The target is an ArsR family transcriptional regulator from Actinomycetes: MADALSAAAEPTRRRLLQLLATGPRTVNELAEHFTVTRSAISQHLAVLADAGLVTARKDGRQRFYRVVPAGIAQLRAEINRFWSTELELLVHDATGTATQQPEEPPQ

The starting binder is a nanobody, numbered sequentially along its chain: QVQLAESGGGLVQPGGSLRLSCSASGGTFDFVFMGWYRQAPGKQRELVASIVDFLGPDTNYADSVKGRFTISRDNVEKRVYLEMNNLKPEDTAVYYCNAMDWSGPYWGQGTQVTVSS

The two are predicted to dock like this:
């Protein structure tokens, strides 16, 4: 599924993934790195969990989030596949059938 | 303004090797996707190799270059490389460096590779 690419499109969620890549953390620990509310961070984590990129484990009264390595690996593969295909389509669409400019990227 | 610049192209005999380099300037070097594309005369631009660096690496290669070409990335030197071995006349093309993130693609101006006896 491509839900992981959509989940990672939002900059806050990308930063959350970067923080969690260094080890498991609670919502309170994660929220210290942002200016948004704890509730907003929890909502971002829910989106990431639904996309299979993070998971949570309770340890007593605290909930610790961590990255799911297989989900992250699949996200990298999806980025590689989808963006390479999208770039080919953009170049192909730009050429059309006209005798205009060569098939070069805009610069 | 991000700018990409390719170097390392040239004329080489079949079976030879070349190393292409792409440098990035005018921004941070935190692109998630970087790749090499090529375009031969009268053909469409095609992916040659790509590398994703997002919480670890992942690479992809066109079938026609697997085992002969290697893409790599140096985040300290802010460069991406394409090591090309066992070059064939069919590899003759202009090679373009590309970088991409969620903000959109960036392209270099291209470097010519010619494989001819």
């Amino acid at each position: 599924m491509a839900d992981a690419l959509s989940a990672a499109a939002e900059p806050t969620r990308r930063r959350l993934l970067q923080l969690l890549a260094t080890g498991p953390r609670t919502v309170n620990e994660l929220a210290e790195h942002f200016t948004v509310t704890r509730s907003a961070i929890s909502q971002h984590l829910a989106v990431l969990a639904d996309a299979g990129l993070v998971t949570a484990r309770k340890d007593g009264r605290q909930r610790f989030y961590r990255v799911v390595p297989a989900g992250i690996a699949q996200l990298r593969a999806e980025i590689n596949r989808f963006w390479s295909t999208e770039l080919e389509l953009l170049v192909h669409d730009a050429t059309g059938t006209a005798t205009q400019q060569p098939e070069e990227p805009p610069q | 303004q991000v700018q990409l610049a390719e170097s390392g192209g040239g004329l080489v005999q079949p079976g030879g090797s070349l190393r292409l380099s792409c440098s990035a300037s005018g921004g941070t070097f935190d692109f998630v996707f970087m790749g090499w594309y090529r375009q031969a005369p009268g053909k469409q631009r095609e992916l040659v190799a790509s590398i994703v660096d997002f919480l670890g690496p992942d690479t992809n290669y066109a079938d026609s270059v697997k085992g002969r070409f290697t893409i790599s990335r140096d985040n300290v030197e802010k460069r991406v490389y394409l090591e090309m071995n066992n070059l064939k006349p069919e590899d003759t093309a202009v090679y373009y460096c590309n970088a991409m993130d969620w903000s959109g693609p960036y392209w270099g101006q291209g470097t010519q590779v010619t494989v001819s006896s």

Every structure and outcome here is a computed prediction, and no affinity has been measured.

## Trial 1

Q: What would you expect I51V with D101P to do to binding?

A: Probably weaken it, so the starting design remains the current lead. Position 51, in CDR2, makes no stable contact with either side chain. In CDR3, D101 grazes the target's W83 and proline does not. Proline may constrain the loop, but the contacts explain little.

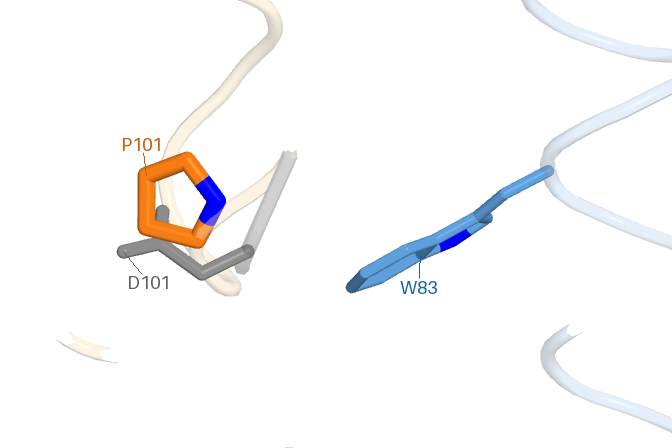
D101P beside target W83, with the old side chain gray, the new one orange and the target blue. Each close-up shows one of several predicted models, with close polar atoms joined by dashes; some don't hold up in repeat predictions, and the text doesn't count them.

## Trial 2

Q: Is binding impaired by L55F with Y106K?

A: Yes, severely, the prediction says. L55 in CDR2 nestles against the target's L17, Q18 and I72, while Y106 in CDR3 has no lasting contact. The variant cannot be placed reliably; perhaps a rigid ring fits poorly where leucine sits.

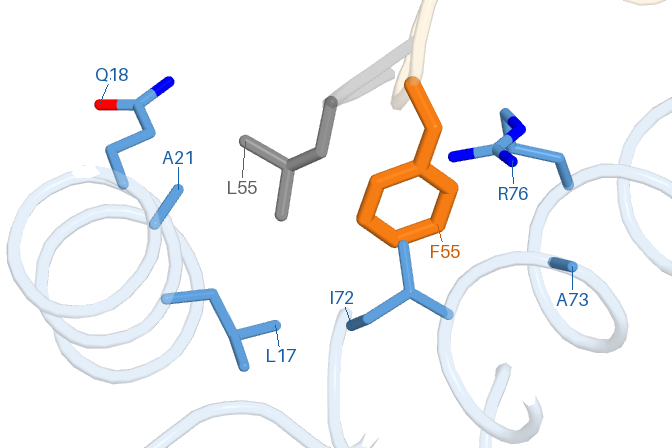
L55F laid onto the earlier pose, near target L17, Q18, I72 and R76.

## Trial 3

Q: Is the F54N, D101L variant an improvement over the current lead?

A: No, it is a large predicted step backward, with no trustworthy pose. F54 in CDR2 lies against the target's R14, L17 and L75. Small, polar asparagine would cover that largely greasy patch poorly, though D101L may contribute.

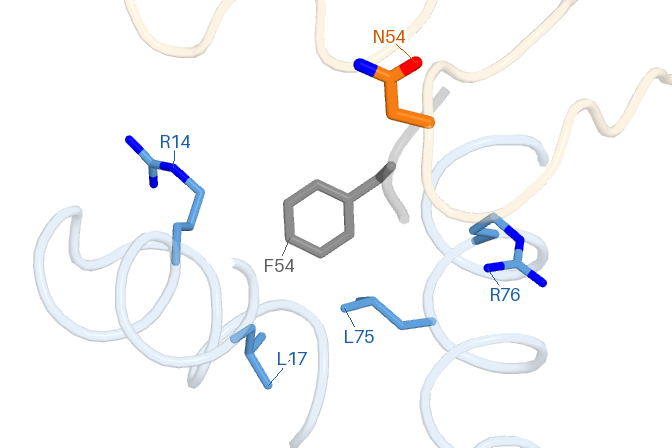
F54N laid onto the earlier pose, near target R14, L17, L75 and R76.

## Trial 4

Q: Should the F33R, D58G variant keep, gain or lose binding?

A: It is likely to lose a great deal. F33 in CDR1 spans the target's N80, W83, S84 and L87; arginine retains only N80. In CDR2, G58 gives up aspartate's contacts with target R76 and N80. Either loss could be costly.

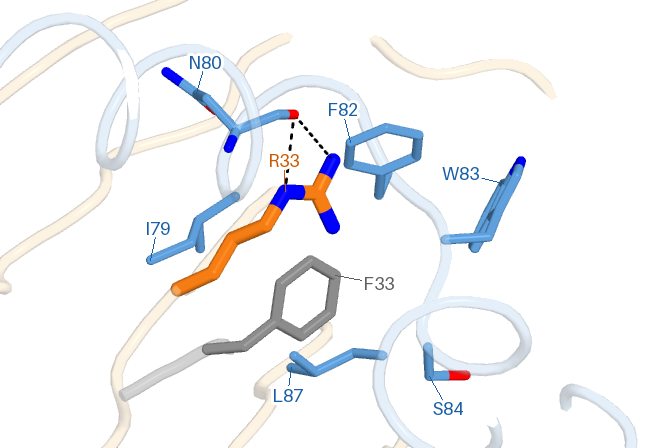
F33R near target N80, W83, S84 and L87.

## Trial 5

Q: Would you keep the F33Y, M100V variant or drop it?

A: Keep it as the current lead; predicted binding improves. Tyrosine preserves the ring's contacts and adds a hydrogen bond to the backbone of target S84. In CDR3, the shorter V100 holds on to target W83 but releases L87. The pose shifts, and neither change can be credited alone.

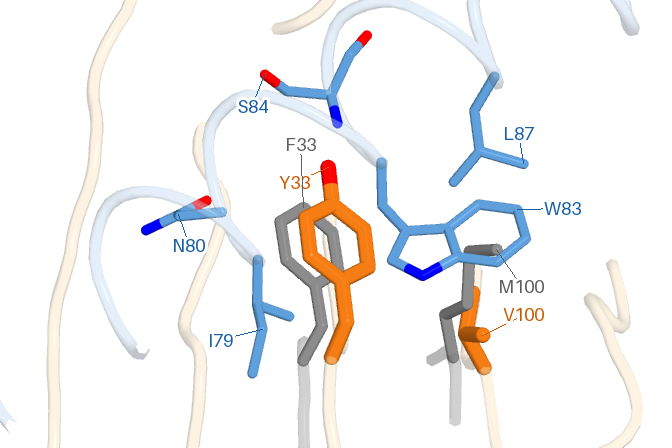
F33Y and M100V near target N80, W83, S84 and L87.

## Trial 6

Q: Hypothetically, would P57T, V100A and P105A make this binder worse or better?

A: Better, as modelled, and all three carry forward. Both CDR3 alanines still touch target W83, though position 105 leaves L87. T57 in CDR2 loses proline's backbone hydrogen bond to target R76. As the pose shifts, the binder's D58 trades hydrogen bonding with target N80 for a salt bridge to R76, and its W102 reaches target I79. Smaller side chains may allow this reseating.

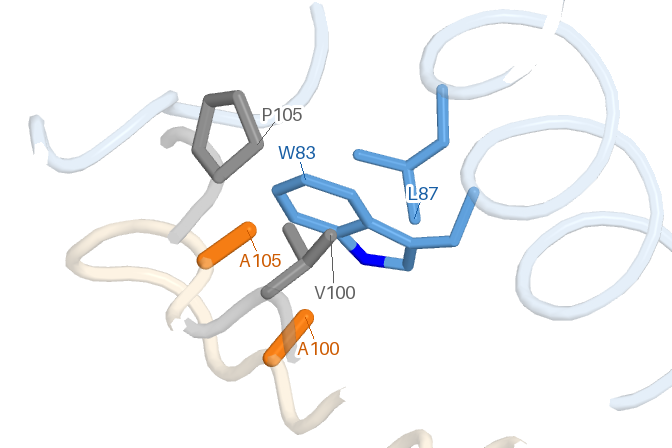
P105A and V100A near target W83 and L87.

## Trial 7

Q: What might D58W, S103K and G104W do to binding strength?

A: Probably weaken it greatly. W58 still touches target R76 but cannot form a salt bridge. In CDR3, K103 loses serine's faint contacts, and W104 replaces a backbone hydrogen bond to target E103 with packing along the target's tail, E103 to P106. The pose moves, and that packing apparently fails to compensate.

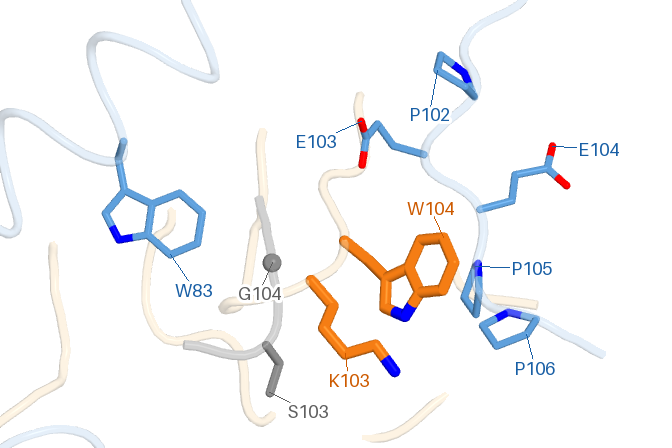
G104W and S103K near target W83 and P102 through P106.

## Trial 8

Q: Do G56R and S103G impair binding?

A: Yes, heavily, in the model. Replacing the CDR2 glycine with arginine puts a positive charge beside the target's R76, and the binder's L55 loses its backbone hydrogen bond to that residue. Repulsion or crowding could be responsible. Position 103 only skims the target's tail either way.

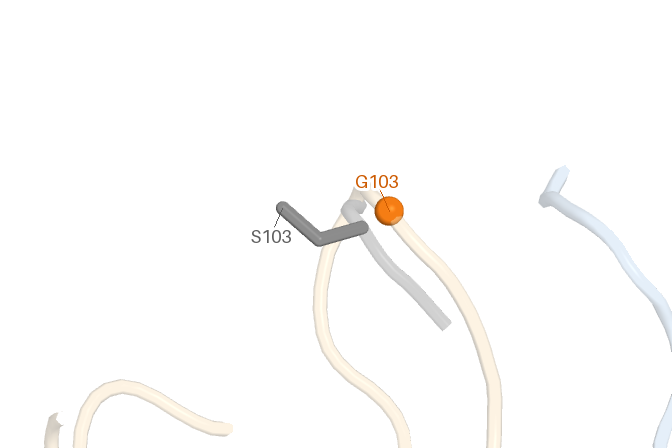
S103G, with no target residue close enough to draw.

## Trial 9

Q: Does the G56I, D58E variant improve on the current lead?

A: No, it is predicted to fall far behind. E58 preserves the salt bridge to target R76, and I56 leans on that arginine, yet the binder's L55 again loses its backbone hydrogen bond. Since isoleucine is uncharged, the repeat suggests that bulk at 56 is itself troublesome.

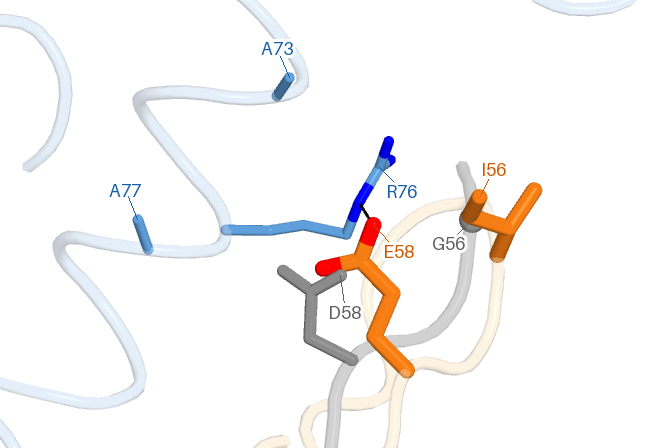
D58E and G56I near target A73, R76 and A77.

## Trial 10

Q: Is the A105S, Y106I variant expected to keep, gain or lose binding?

A: Expect a large loss. A105 rests on target W83, whereas polar serine merely brushes L90. I106 loses tyrosine's light touch on the target's tail. The pose shifts, and the binder's Y33 and S50 both let go of target N80, suggesting a disturbance well beyond CDR3.

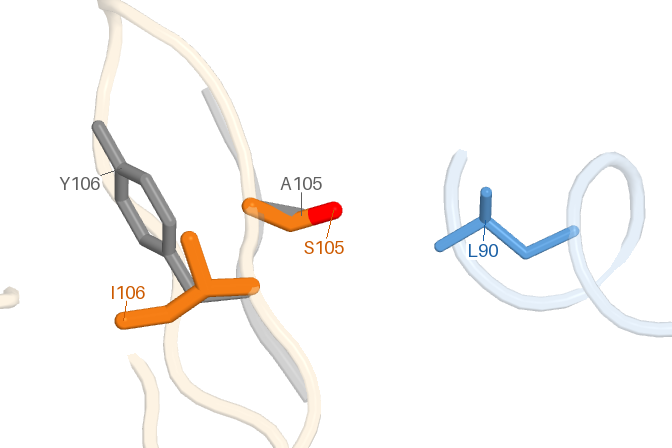
A105S and Y106I near target L90, with the old binder laid onto the new pose.

## Trial 11

Q: Would you keep or drop T57L with Y106R?

A: Drop it; predicted binding suffers badly. T57 grazes target R76, Y106 grazes target Q100 and P102, and neither replacement holds a contact. The pose moves, but such faint losses do not explain so large a decline.

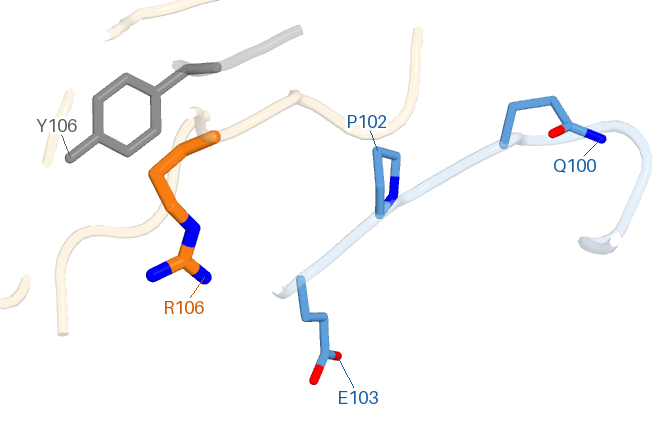
Y106R near target Q100, P102 and E103.

## Trial 12

Q: Would S50Q and D101G make the binder worse or better?

A: Much worse by prediction, with no dependable pose. S50 in CDR2 hydrogen-bonds to target N80, and the longer glutamine may not fit there. D101 has only glancing contact with target W83 and E103.

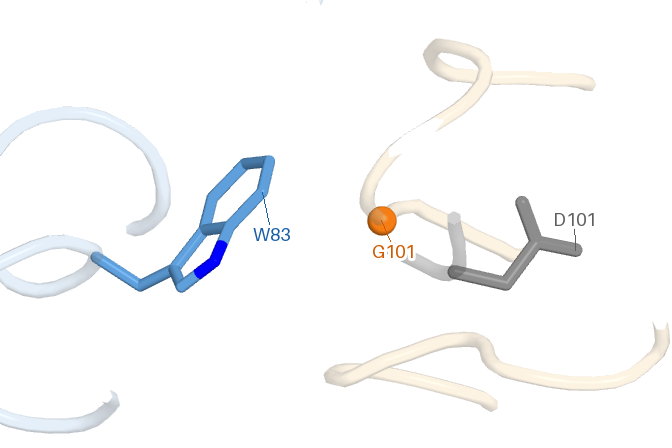
D101G beside target W83.

## Trial 13

Q: What do you expect from A100I with S103Y?

A: Probably far weaker binding; no convincing pose emerges. A100 sits against target W83, and S103 skims the tail. Both changes add bulk and may crowd the reseated loop, although earlier poses accommodated methionine and valine at 100.

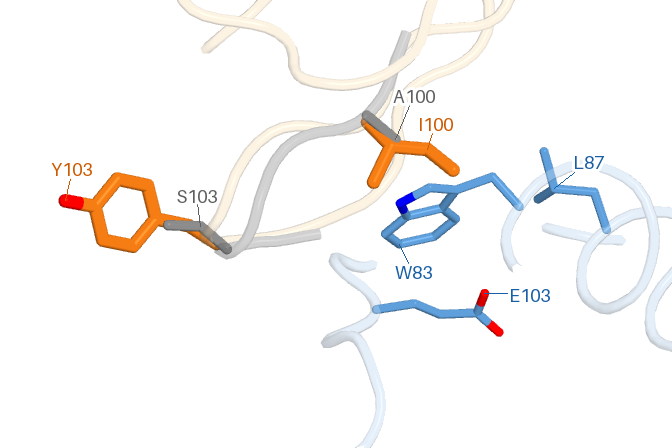
A100I and S103Y laid onto the earlier pose, near target W83, L87 and E103.

## Trial 14

Q: Is binding harmed by T57Q with W102Y?

A: Yes, the predicted damage is severe, and the pose is uncertain. T57 hardly meets the target, but W102 in CDR3 bridges the target's L5, A8, A9, R14, I79 and P105. Tyrosine's smaller ring plausibly cannot span that surface.

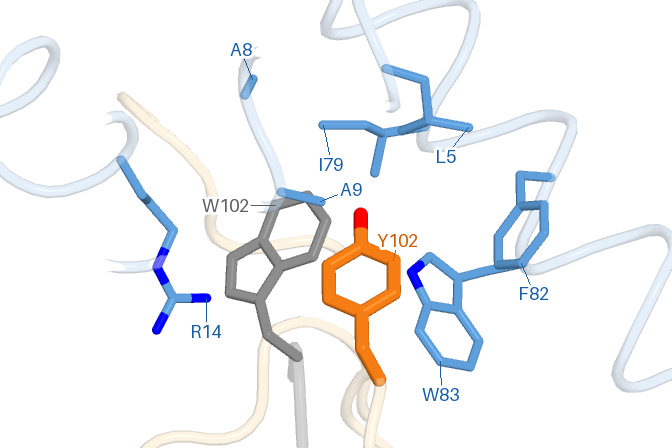
W102Y near target L5, A8, A9, R14 and I79.

## Trial 15

Q: Is the L55I, N98S variant an advance on the current lead?

A: Yes, a predicted improvement, and it takes over. I55 gives up target Q18 but retains the hydrophobic L17, A21 and I72 and the backbone bond to R76. Position 98 in CDR3 grazes target L87 as before, while the binder's V32 regains target I79. Isoleucine's branching may fit better, though neither change is tested alone.

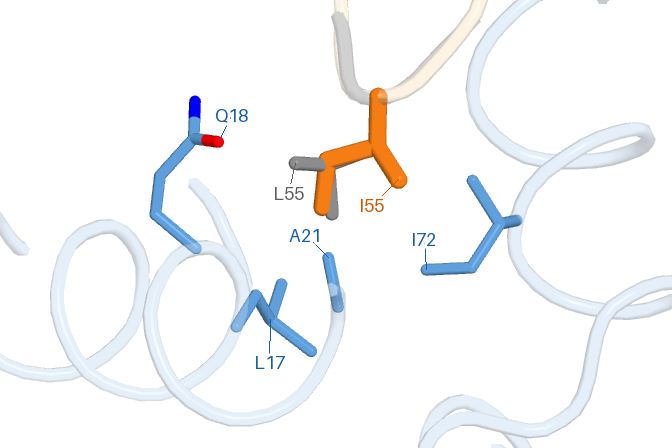
L55I near target L17, Q18, A21 and I72.

## Trial 16

Q: Will D101G, S103Q and G104D keep, gain or lose binding?

A: They are likely to keep it about level, so the current lead stays. G101 makes a backbone hydrogen bond to target W83, which Q103 and D104 only brush. New bonds to target S84 may offset the loss of the binder's D58 salt bridge. Tolerance of D101G here points toward S50Q as the problem in trial 12.

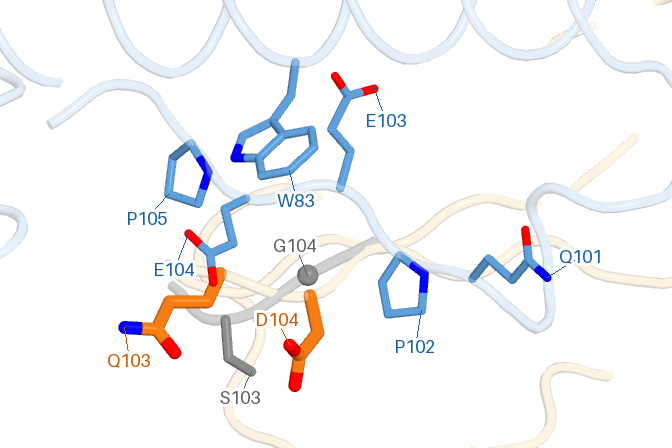
S103Q and G104D near target W83 and Q101 through P105.

## Trial 17

Q: Keep or drop G56Y with W102R?

A: Drop it; modelled binding falls sharply. Y56 gains contact with target A21, I72 and R76, but R102 abandons tryptophan's broad site for Q107 at the target's tip. The pose shifts, pulling the binder's Y33 off target N80 and S84. Both changes may contribute.

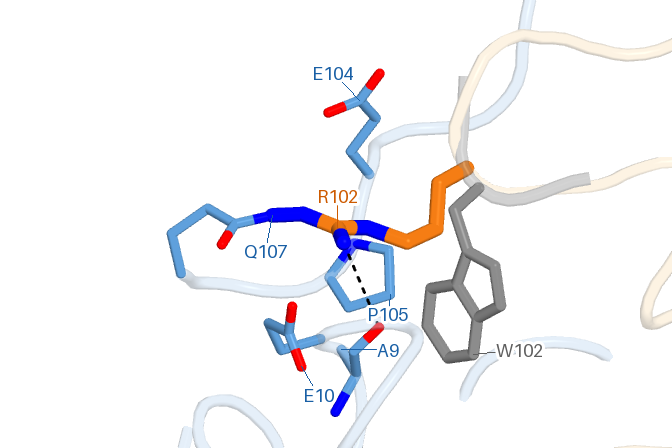
W102R near target A9, E10 and Q107, with the old binder laid onto the new pose.

## What this target wants

The best design comes from trial 15 and carries F33Y, L55I, P57T, N98S, M100A and P105A. Its interface is confidently modelled, and its predicted binding is far better than the start's.

Final sequence: QVQLAESGGGLVQPGGSLRLSCSASGGTFDFVYMGWYRQAPGKQRELVASIVDFIGTDTNYADSVKGRFTISRDNVEKRVYLEMNNLKPEDTAVYYCSAADWSGAYWGQGTQVTVSS

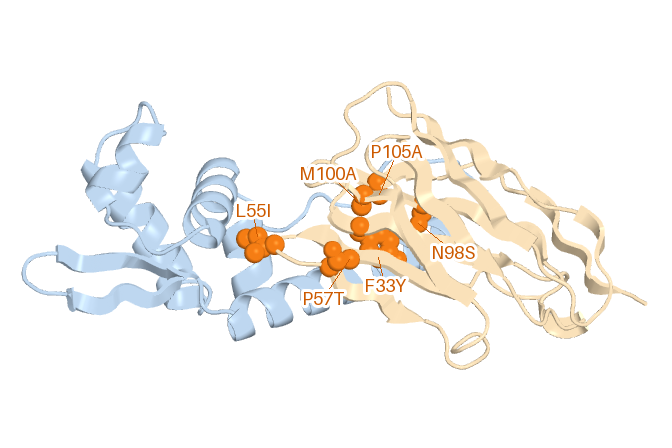
The final complex, with the target pale blue, the binder pale orange and the changed side chains as orange spheres.

The predictions favor three aromatic anchors on the binder: Y33 across target N80, W83, S84 and L87; F54 against target R14, L17 and L75; and W102 between target A8, A9, R14 and I79. Around them, they favor an aliphatic side chain at 55, glycine at 56, an acid at 58 facing target R76, serine at 50 bonding to target N80, and alanines at 100 and 105 against target W83. The binder's framework residues Y37, R45, L47 and W107 extend the interface along the target's S84 to V91.

The predictions argue against replacing the anchors with smaller or charged residues, enlarging 50 or 56, putting a ring at 55, or replacing Y106. Added contact with the target's tail brings no evident benefit. Because every trial combines changes, these preferences remain inferences.